# Mutating a minibinder against a thermostable hemolysin

The target is a thermostable hemolysin from Oxalobacteraceae.

Target sequence: MPDTIHFAGPQADGRAPVRRPRPQRPVLERFPRGAAGRAELEAYIAAAFLESYGAHIDHFSDTLVGYRDATGAWAAALGYSLAADGPVFLEQYLDGPIEGEIGARLERPLARAEIVEVGNLAASHPGAARALIIGTTTLLHDMGLHMVAFTATTSLLNSFGRLQLRPQVLAPADPARLPGGGRHWGTYYATHPQVMFGDIQYGYSELARLATRSFRPAD

Starting binder: MKKINEKKYDKAYKIAERVLEKFEKRFPDIDQDDDELAFLLLFATVKFYRTTGIDDEDKLLELIISN

The predicted pose of the binder on its target:
């Protein structure tokens, strides 16, 4: 029974296991450009990149989302930018427009309106990253989007794997393609990040299957 | 085009918060990553509510844990 969420059944002994506090509200807060409170979330993301990579990021997505832990501190955040609204950051790594690059891989035409870029992912722990991916997939699905594109390190790909989400590689994220050769990013590019894409409807269906799967006693 | 910002927390999300509370009361000793589990339960509750129309939190919880 791999990849099924199993409950080990209630533990009736008098000893409570150690566990991490859950968020009070497992709901994403959204901050488009200019929204009150956005600067605090930008600072959270910037601090995470500085701590992890020595990176001094200066680009943030059009809309930032995050959720808080039980203490009210940010637990995880990311940003998204709609390709219909203009060029997205990761197009700098590509030889052509994102809809053409993904469309070639899928062997079908794709409109920019179907595509969203996700970036700026920061999480206080791996479970928060997975929680954020679940919440973001729901949000993007509800927005009617079909393709998500993002730049991934091995750590982020491991989180997708645990959720049974299997995005495809589009191109390397080569810092030589950026203005300034990516010098502001500290050790980030030593991780050999990849530009990835995934089908949001497929991802939503896989999360639904994961969520409703159960351990059934054999008989 | 679907609106991405529902102007207030909708009925589905309120039901899902209550289902999470009932789940935690029933299984207080689960040693899973609470963040991931909370979002996954929210996801499942919203999906089942939208697809079945069931708004009874106990029935939704039973549907989720029995599948």
């Amino acid at each position: 029974m791999p990849d099924t969420i199993h409950f080990a059944g209630p533990q009736a002994d008098g000893r409570a296991p150690v566990r991490r506090p859950r968020p009070q509200r497992p709901v994403l807060e959204r901050f488009p450009r200019g929204a009150a409170g956005r600067a605090e979330l930008e600072a959270y993301i910037a601090a995470a990149f500085l701590e992890s990579y020595g990176a001094h990021i200066d680009h943030f997505s059009d809309t930032l989302v995050g959720y808080r832990d039980a203490t009210g501190a940010w637990a995880a955040a990311l940003g998204y930018s709609l390709a219909a609204d203009g060029p997205v950051f990761l197009e700098q790594y590509l030889d052509g427009p994102i809809e053409g690059e993904i469309g070639a891989r899928l062997e079908r035409p794709l409109a920019r309106a179907e595509i969203v870029e996700v970036g700026n992912l920061a999480a206080s722990h791996p479970g928060a990253a997975r929680a954020l991916i679940i919440g973001t997939t729901t949000l993007l699905h509800d927005m009617g989007l079909h393709m998500v594109a993002f730049t991934a390190t091995t750590s982020l790909l491991n989180s997708f794997g645990r959720l049974q989400l299997r995005p495809q590689v589009l191109a390397p994220a080569d810092p030589a393609r950026l203005p300034g050769g990516g010098r502001h990013w500290g050790t980030y590019y030593a991780t050999h990040p990849q530009v990835m894409f995934g089908d949001i409807q497929y991802g939503y269906s896989e999360l639904a299957r994961l969520a409703t799967r159960s351990f059934r006693p054999a008989d | 085009m679907k609106k991405i910002n529902e102007k207030k927390y909708d009925k589905a999300y309120k039901i899902a918060e209550r289902v999470l509370e009932k789940f935690e009361k029933r299984f207080p000793d689960i040693d899973q990553d609470d963040d991931e589990l909370a979002f996954l339960l929210l996801f499942a509750t919203v999906k089942f509510y939208r697809t079945t129309g069931i708004d009874d939190e106990d029935k939704l919880l039973e549907l989720i844990i029995s599948n």

None of these binders has been made or assayed, so every structure and binding effect is a prediction.

## Round 1: D35P and E36R

With D35P and E36R in the binder's second helix, computed binding goes down. D35 originally hydrogen-bonds to target Y67, and E36 forms a salt bridge with target R130. The model cannot place the variant reliably, but proline lacks the hydrogen-bonding side chain, and arginine would set like charges together. Either could be responsible, and neither is kept.

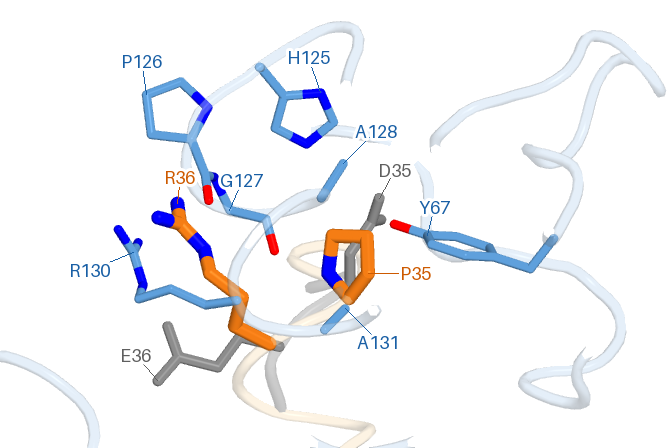
D35P and E36R laid onto the earlier pose near target Y67 and R130, with old side chains gray, new ones orange and target residues blue. Throughout, dashed lines are the polar contacts of just the one model drawn; the text counts only contacts that most of the models share.

## Round 2: D33E and L40K

Together, D33E and L40K are predicted to weaken binding sharply. In the starting design, loop residue D33 rests against target G127, while L40 sits among target I134, L210 and A211. The variant's position is uncertain. Burying a charged lysine in that nonpolar patch seems more costly than lengthening an acidic side chain, although the two changes are not separated. The starting design stays.

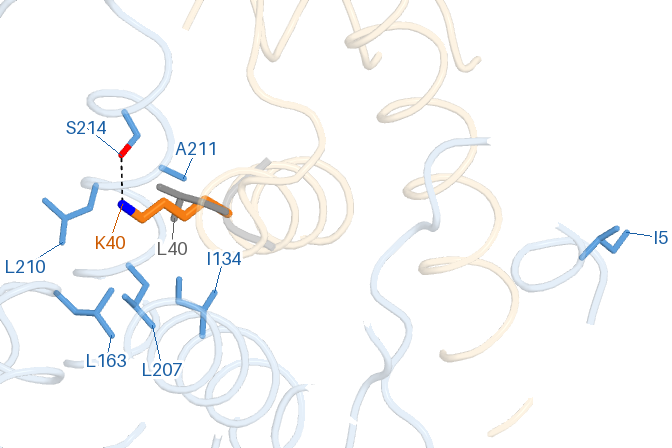
L40K among target I134, L207, L210 and A211.

## Round 3: L41V and F43H

The variant carrying L41V and F43H, both in the second helix, is expected to be a stronger binder. F43 lies against target Y204, L207, A208 and A211. Histidine keeps most of that packing, reaches target I134, and hydrogen-bonds to target T138 and the backbone of Y204. Its polar ring appears to suit a site that is only partly hydrophobic.

V41 also meets target F215, whereas L41 has no lasting contact, so the credit may be shared. Both mutations are carried forward.

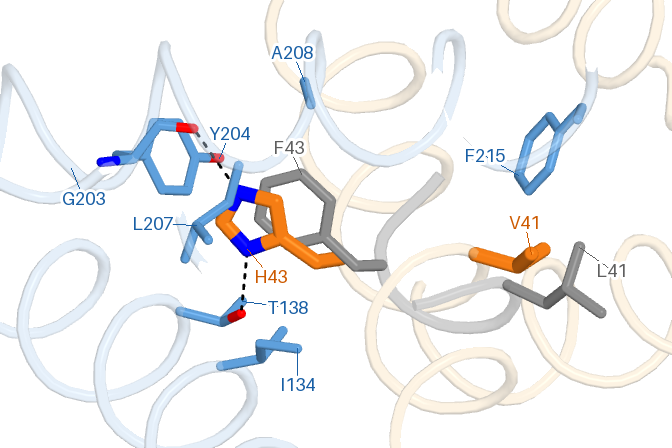
F43H and L41V with target T138, Y204 and F215.

## Round 4: I30E and H43F

Combining I30E with the reversal H43F gives a design that ranks far lower than the best design so far, and it is discarded. No dependable complex emerges. Phenylalanine cannot make the hydrogen bonds of H43, and glutamate puts a charge where loop residue I30 touches target F215. Since the starting design docks with F43, the reversal is probably not the whole explanation.

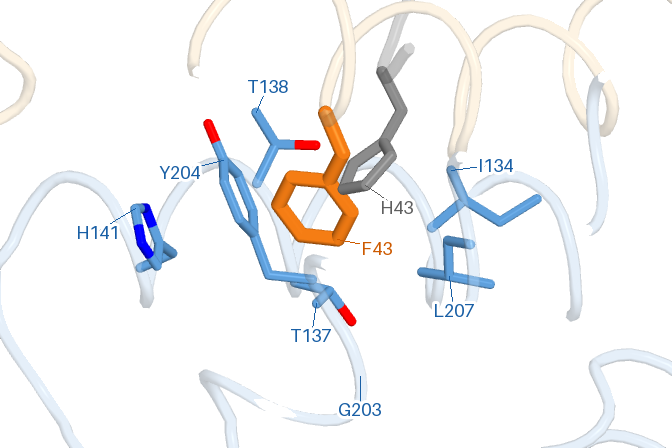
H43F laid onto the earlier pose near target I134, T138 and Y204.

## Round 5: E17V and V46L

E17V and V46L make the design less likely to bind, by the model. In the first helix, V17 leans on target R25, which E17 only grazes. In the second, L46 touches target T138 just as V46 does. Elsewhere, binder E24 switches its salt bridge from target R22 to R25, and binder I30 leaves target F215. These mixed changes reveal no clear cause, and the pair is dropped.

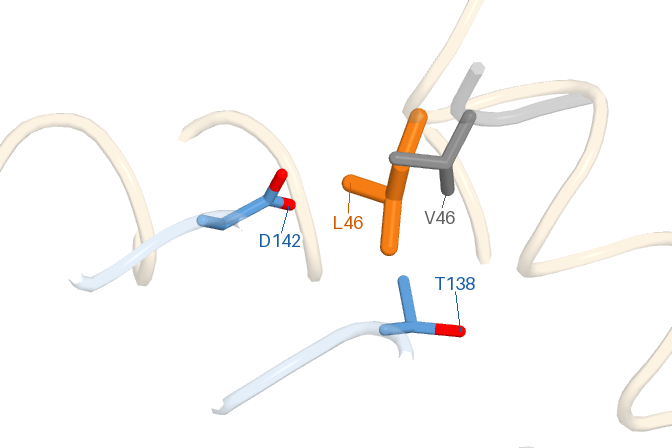
V46L beside target T138 and D142.

## Round 6: F23W and D34E

Computed binding goes down steeply with F23W and D34E, so neither is retained. The binder adopts a different pose, in which W23 lacks the contact that F23 makes from the first helix to target F215. Loop residue 34 exchanges a salt bridge with target R19 for one with R130. Both mutations preserve chemical character but add size, which the original arrangement may not accommodate.

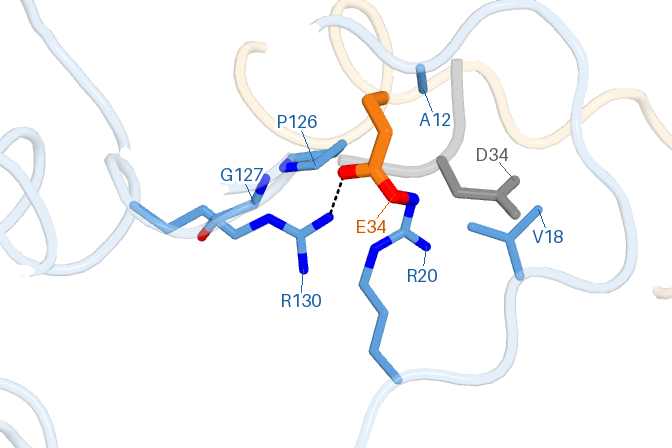
D34E near target P126, G127 and R130, with the old binder laid onto the new pose.

## Round 7: E17Q and K47V

E17Q with K47V is predicted to strengthen binding. Q17 only skims the target loop from Q24 to V27. In the second helix, V47 keeps the lysine's contacts with target Y204 and A208 but gives up S205. The pose shifts, and binder H43 now also packs against target T138. A compact nonpolar residue at 47 plausibly suits its aromatic and aliphatic neighbours, though its effect is not isolated. Both mutations join the best design so far.

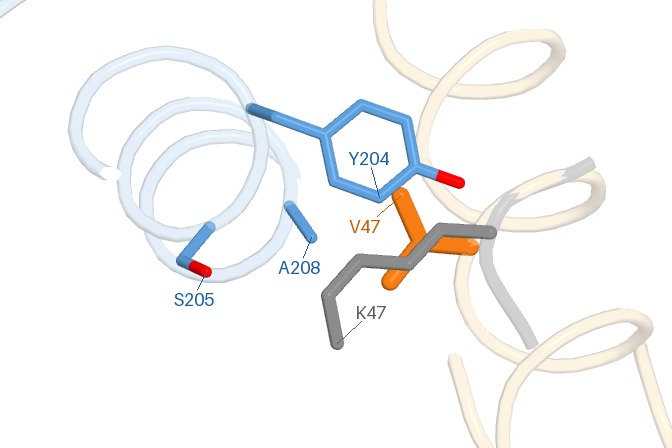
K47V facing target Y204, S205 and A208.

## Round 8: A44L and R50N

A44L and R50N, both in the second helix, leave computed binding about where it was. The binder nevertheless docks differently. Position 44 moves from faint contact with target A208 and A211 to equally faint contact with L163 and L165. R50's salt bridge to target D142 gives way to N50 resting on target H141. Similar rankings can thus hide different interfaces. Neither mutation is adopted.

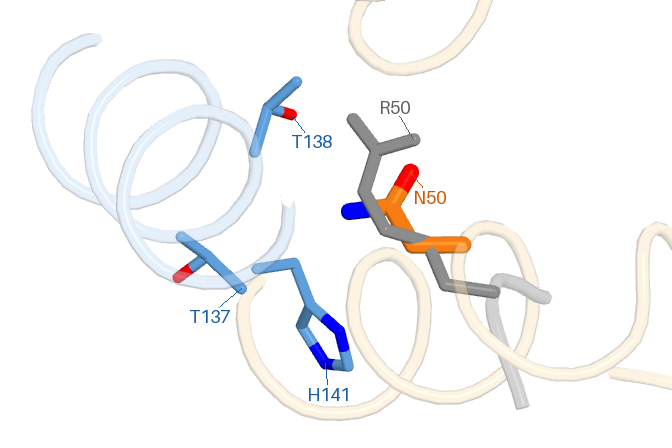
R50N near target T138 and H141, with the old binder laid onto the new pose.

## Round 9: Y13M and S66N

With Y13M and S66N, the design ranks higher, and both are kept. Y13, in the first helix, just brushes target P26, and M13 has no persistent partner. In the third helix, position 66 goes from a glancing contact with target R216 to a hydrogen bond. That bond uses the binder's backbone, so any benefit from asparagine is probably indirect, perhaps through the shape of the chain's end.

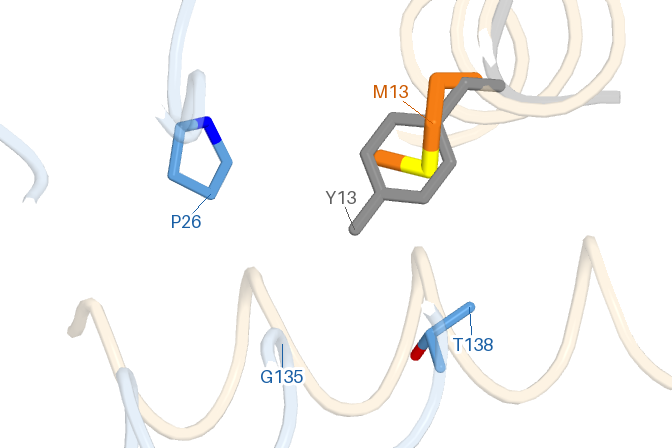
Y13M with target P26, G135 and T138.

## Round 10: Y9F and R50N

Pairing Y9F with R50N yields what is expected to be a much weaker binder. Y9, in the first helix, lies against target R30, T138, L139 and D142, whereas F9 meets only target L28 in a shifted pose. N50 again forfeits the salt bridge to target D142, and binder A38 loses target P26. Changing both neighbours of D142 at once may loosen this end of the interface. The pair is set aside.

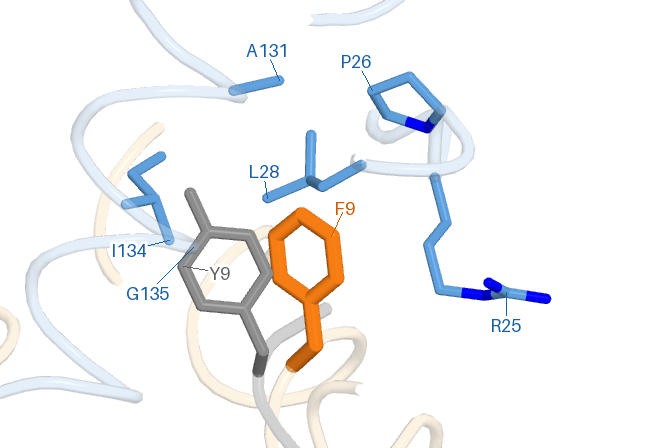
Y9F near target P26 and L28, with the old binder laid onto the new pose.

## Round 11: Y9G and I64V

By the model, a design with Y9G and I64V is far less likely to bind. It has no trustworthy placement, leaving only the old contacts as clues. Glycine removes the ring that spans target R30, T138, L139 and D142, and it also tends to destabilize helices. Valine shortens a third-helix side chain that reaches target F215. Neither mutation goes forward.

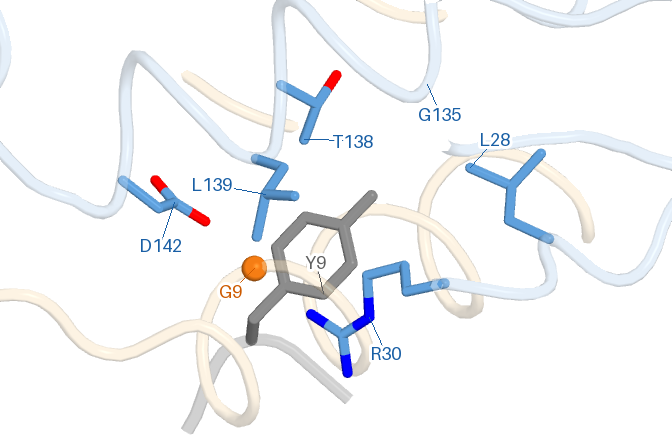
Y9G beside target R30, T138, L139 and D142.

## Round 12: E24W and V47I

E24W and V47I make little difference to predicted binding. In the first helix, E24's salt bridge with target R22 is replaced by tryptophan lying against target R25. I47 touches target Y204 and A208 as valine does, suggesting that either branched side chain fits. The best design so far is unchanged.

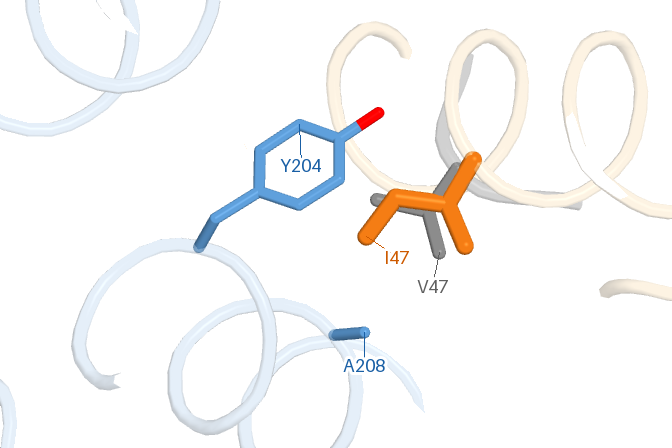
V47I against target Y204 and A208.

## Round 13: Q17E and I64V

Q17E and I64V send computed binding far down and are rejected. Q17 by now touches target Q24 and hydrogen-bonds to the backbone of P26, while I64 contacts target F215. The variant cannot be positioned with confidence. Glutamate lacks glutamine's hydrogen-bond donor, but I64V has now appeared in two large drops, which casts suspicion on shortening that residue.

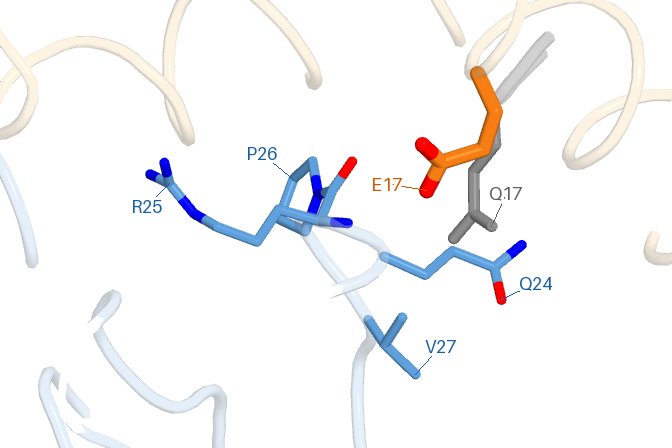
Q17E laid onto the earlier pose beside target Q24, R25 and P26.

## Round 14: E24F and D55T

Introducing E24F and D55T is predicted to strengthen binding. F24 gives up the salt bridge to target R22 without finding a stable new partner, and loop position 55 has no steady contact before or after. The contacts do not explain the gain, though they suggest that this salt bridge is dispensable. Both mutations are carried forward.

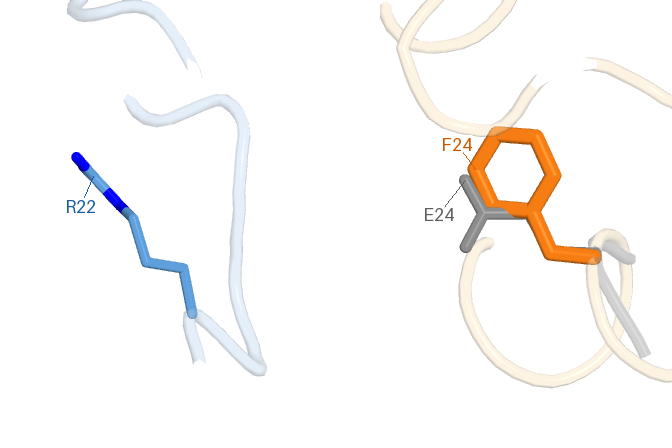
E24F with target R22.

## Round 15: Y9F and A44L

The variant with Y9F and A44L ranks about level with the best design so far and is not adopted. F9 keeps target L139 and D142, loses R30, and adds L28 and T138. L44 settles against target A208, A211 and F215, while binder V47 loses A208. The tyrosine hydroxyl appears unnecessary here, so its loss alone probably does not explain round 10.

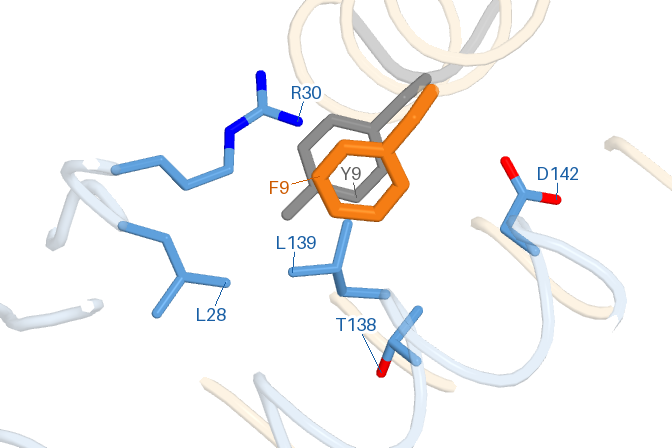
Y9F among target L28, R30, L139 and D142.

## Round 16: Q17E and L42M

Computed binding holds steady with Q17E and L42M. E17 trades glutamine's hydrogen bond to the target P26 backbone for a salt bridge with target R25. In the second helix, M42 touches P26 more lightly than leucine does. Glutamate is tolerated in this setting, which points further toward I64V as the trouble in round 13. Q17 and L42 remain.

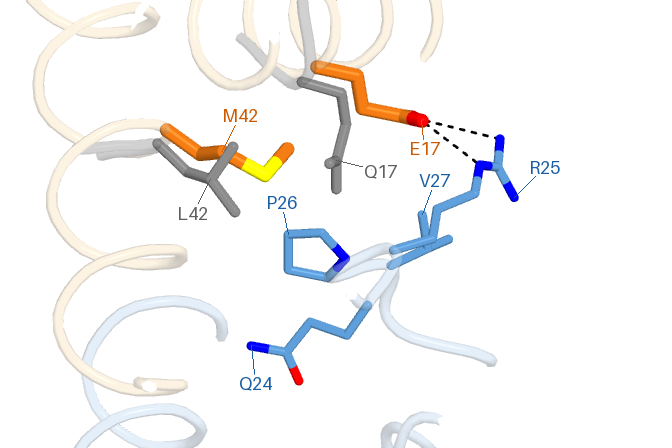
Q17E and L42M along target Q24, R25, P26 and V27.

## Round 17: I30M and N67S

With I30M and N67S, the design is expected to be a far weaker binder, and both are dropped. The model finds no convincing arrangement. I30 no longer has a regular target partner, but the terminal N67 touches target T212 and hydrogen-bonds through its backbone to target R216. Serine might disturb that attachment, or methionine might alter the binder's own loop.

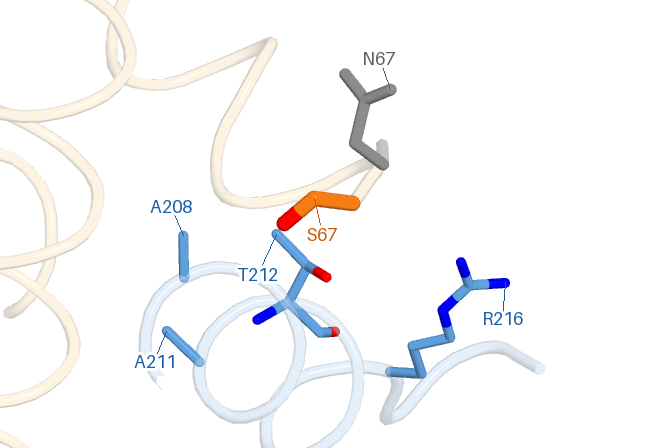
N67S laid onto the earlier pose near target T212 and R216.

## Round 18: E6L and D33G

E6L and D33G leave the design about as likely to bind, by the model. In the first helix, E6 hardly reaches target R30, whereas L6 nestles against target R30, L139 and M143. G33 loses the salt bridge that D33 now makes with target R25. The gain and loss may cancel, and neither mutation is kept.

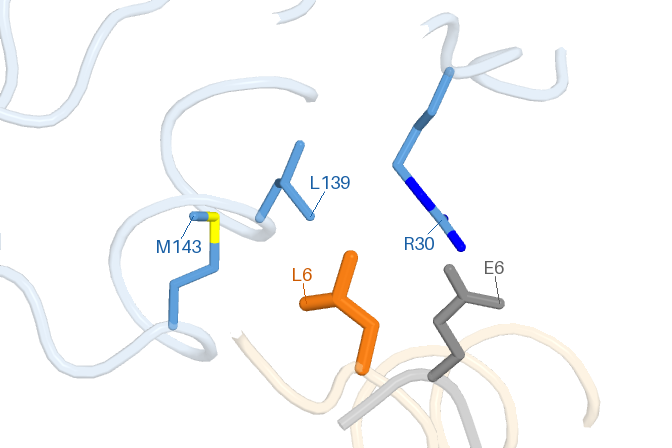
E6L beside target R30, L139 and M143.

## The final design and what the target wants

The overall best comes from round 14 and ranks far higher than the start in predicted binding, with a confidently modelled interface. It carries Y13M, E17Q, E24F, L41V, F43H, K47V, D55T and S66N.

Final binder: MKKINEKKYDKAMKIAQRVLEKFFKRFPDIDQDDDELAFLVLHATVVFYRTTGITDEDKLLELIINN

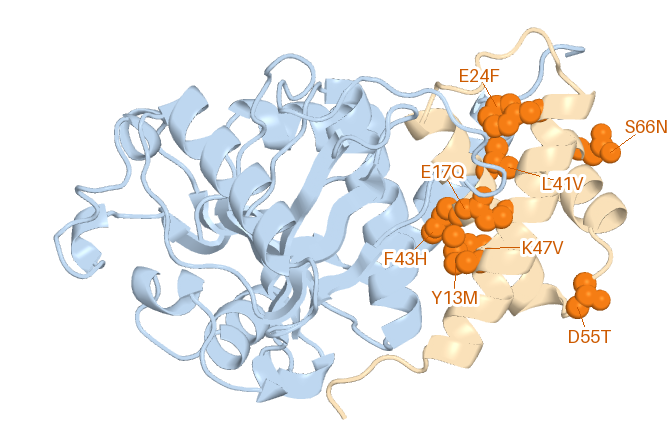
The final complex, with the target pale blue, the binder pale orange and side chains that differ from the start as orange spheres.

The predictions favor a largely nonpolar face on the binder's second helix. F39 spans target P26, L28, Y67 and the helix around I134, while L40 meets target I134, L210 and A211. Valine or isoleucine at 47 fits against target Y204 and A208. Within that face, histidine at 43 offers both packing and hydrogen bonds.

Around this core, the favored designs match charges: binder D10, D35 and E36 pair with target R30, R25 and R130, respectively, and binder R50 with target D142. They also keep an aromatic ring at 9, phenylalanine at 23 against target F215, glutamine or glutamate at 17, and a backbone hydrogen bond from N67 to target R216.

Because mutations come in pairs, individual blame remains an inference. The predictions nonetheless argue against a charge at 40, proline at 35 with arginine at 36, glycine at 9, enlarging 23 and 34 together, and shortening I64 or N67.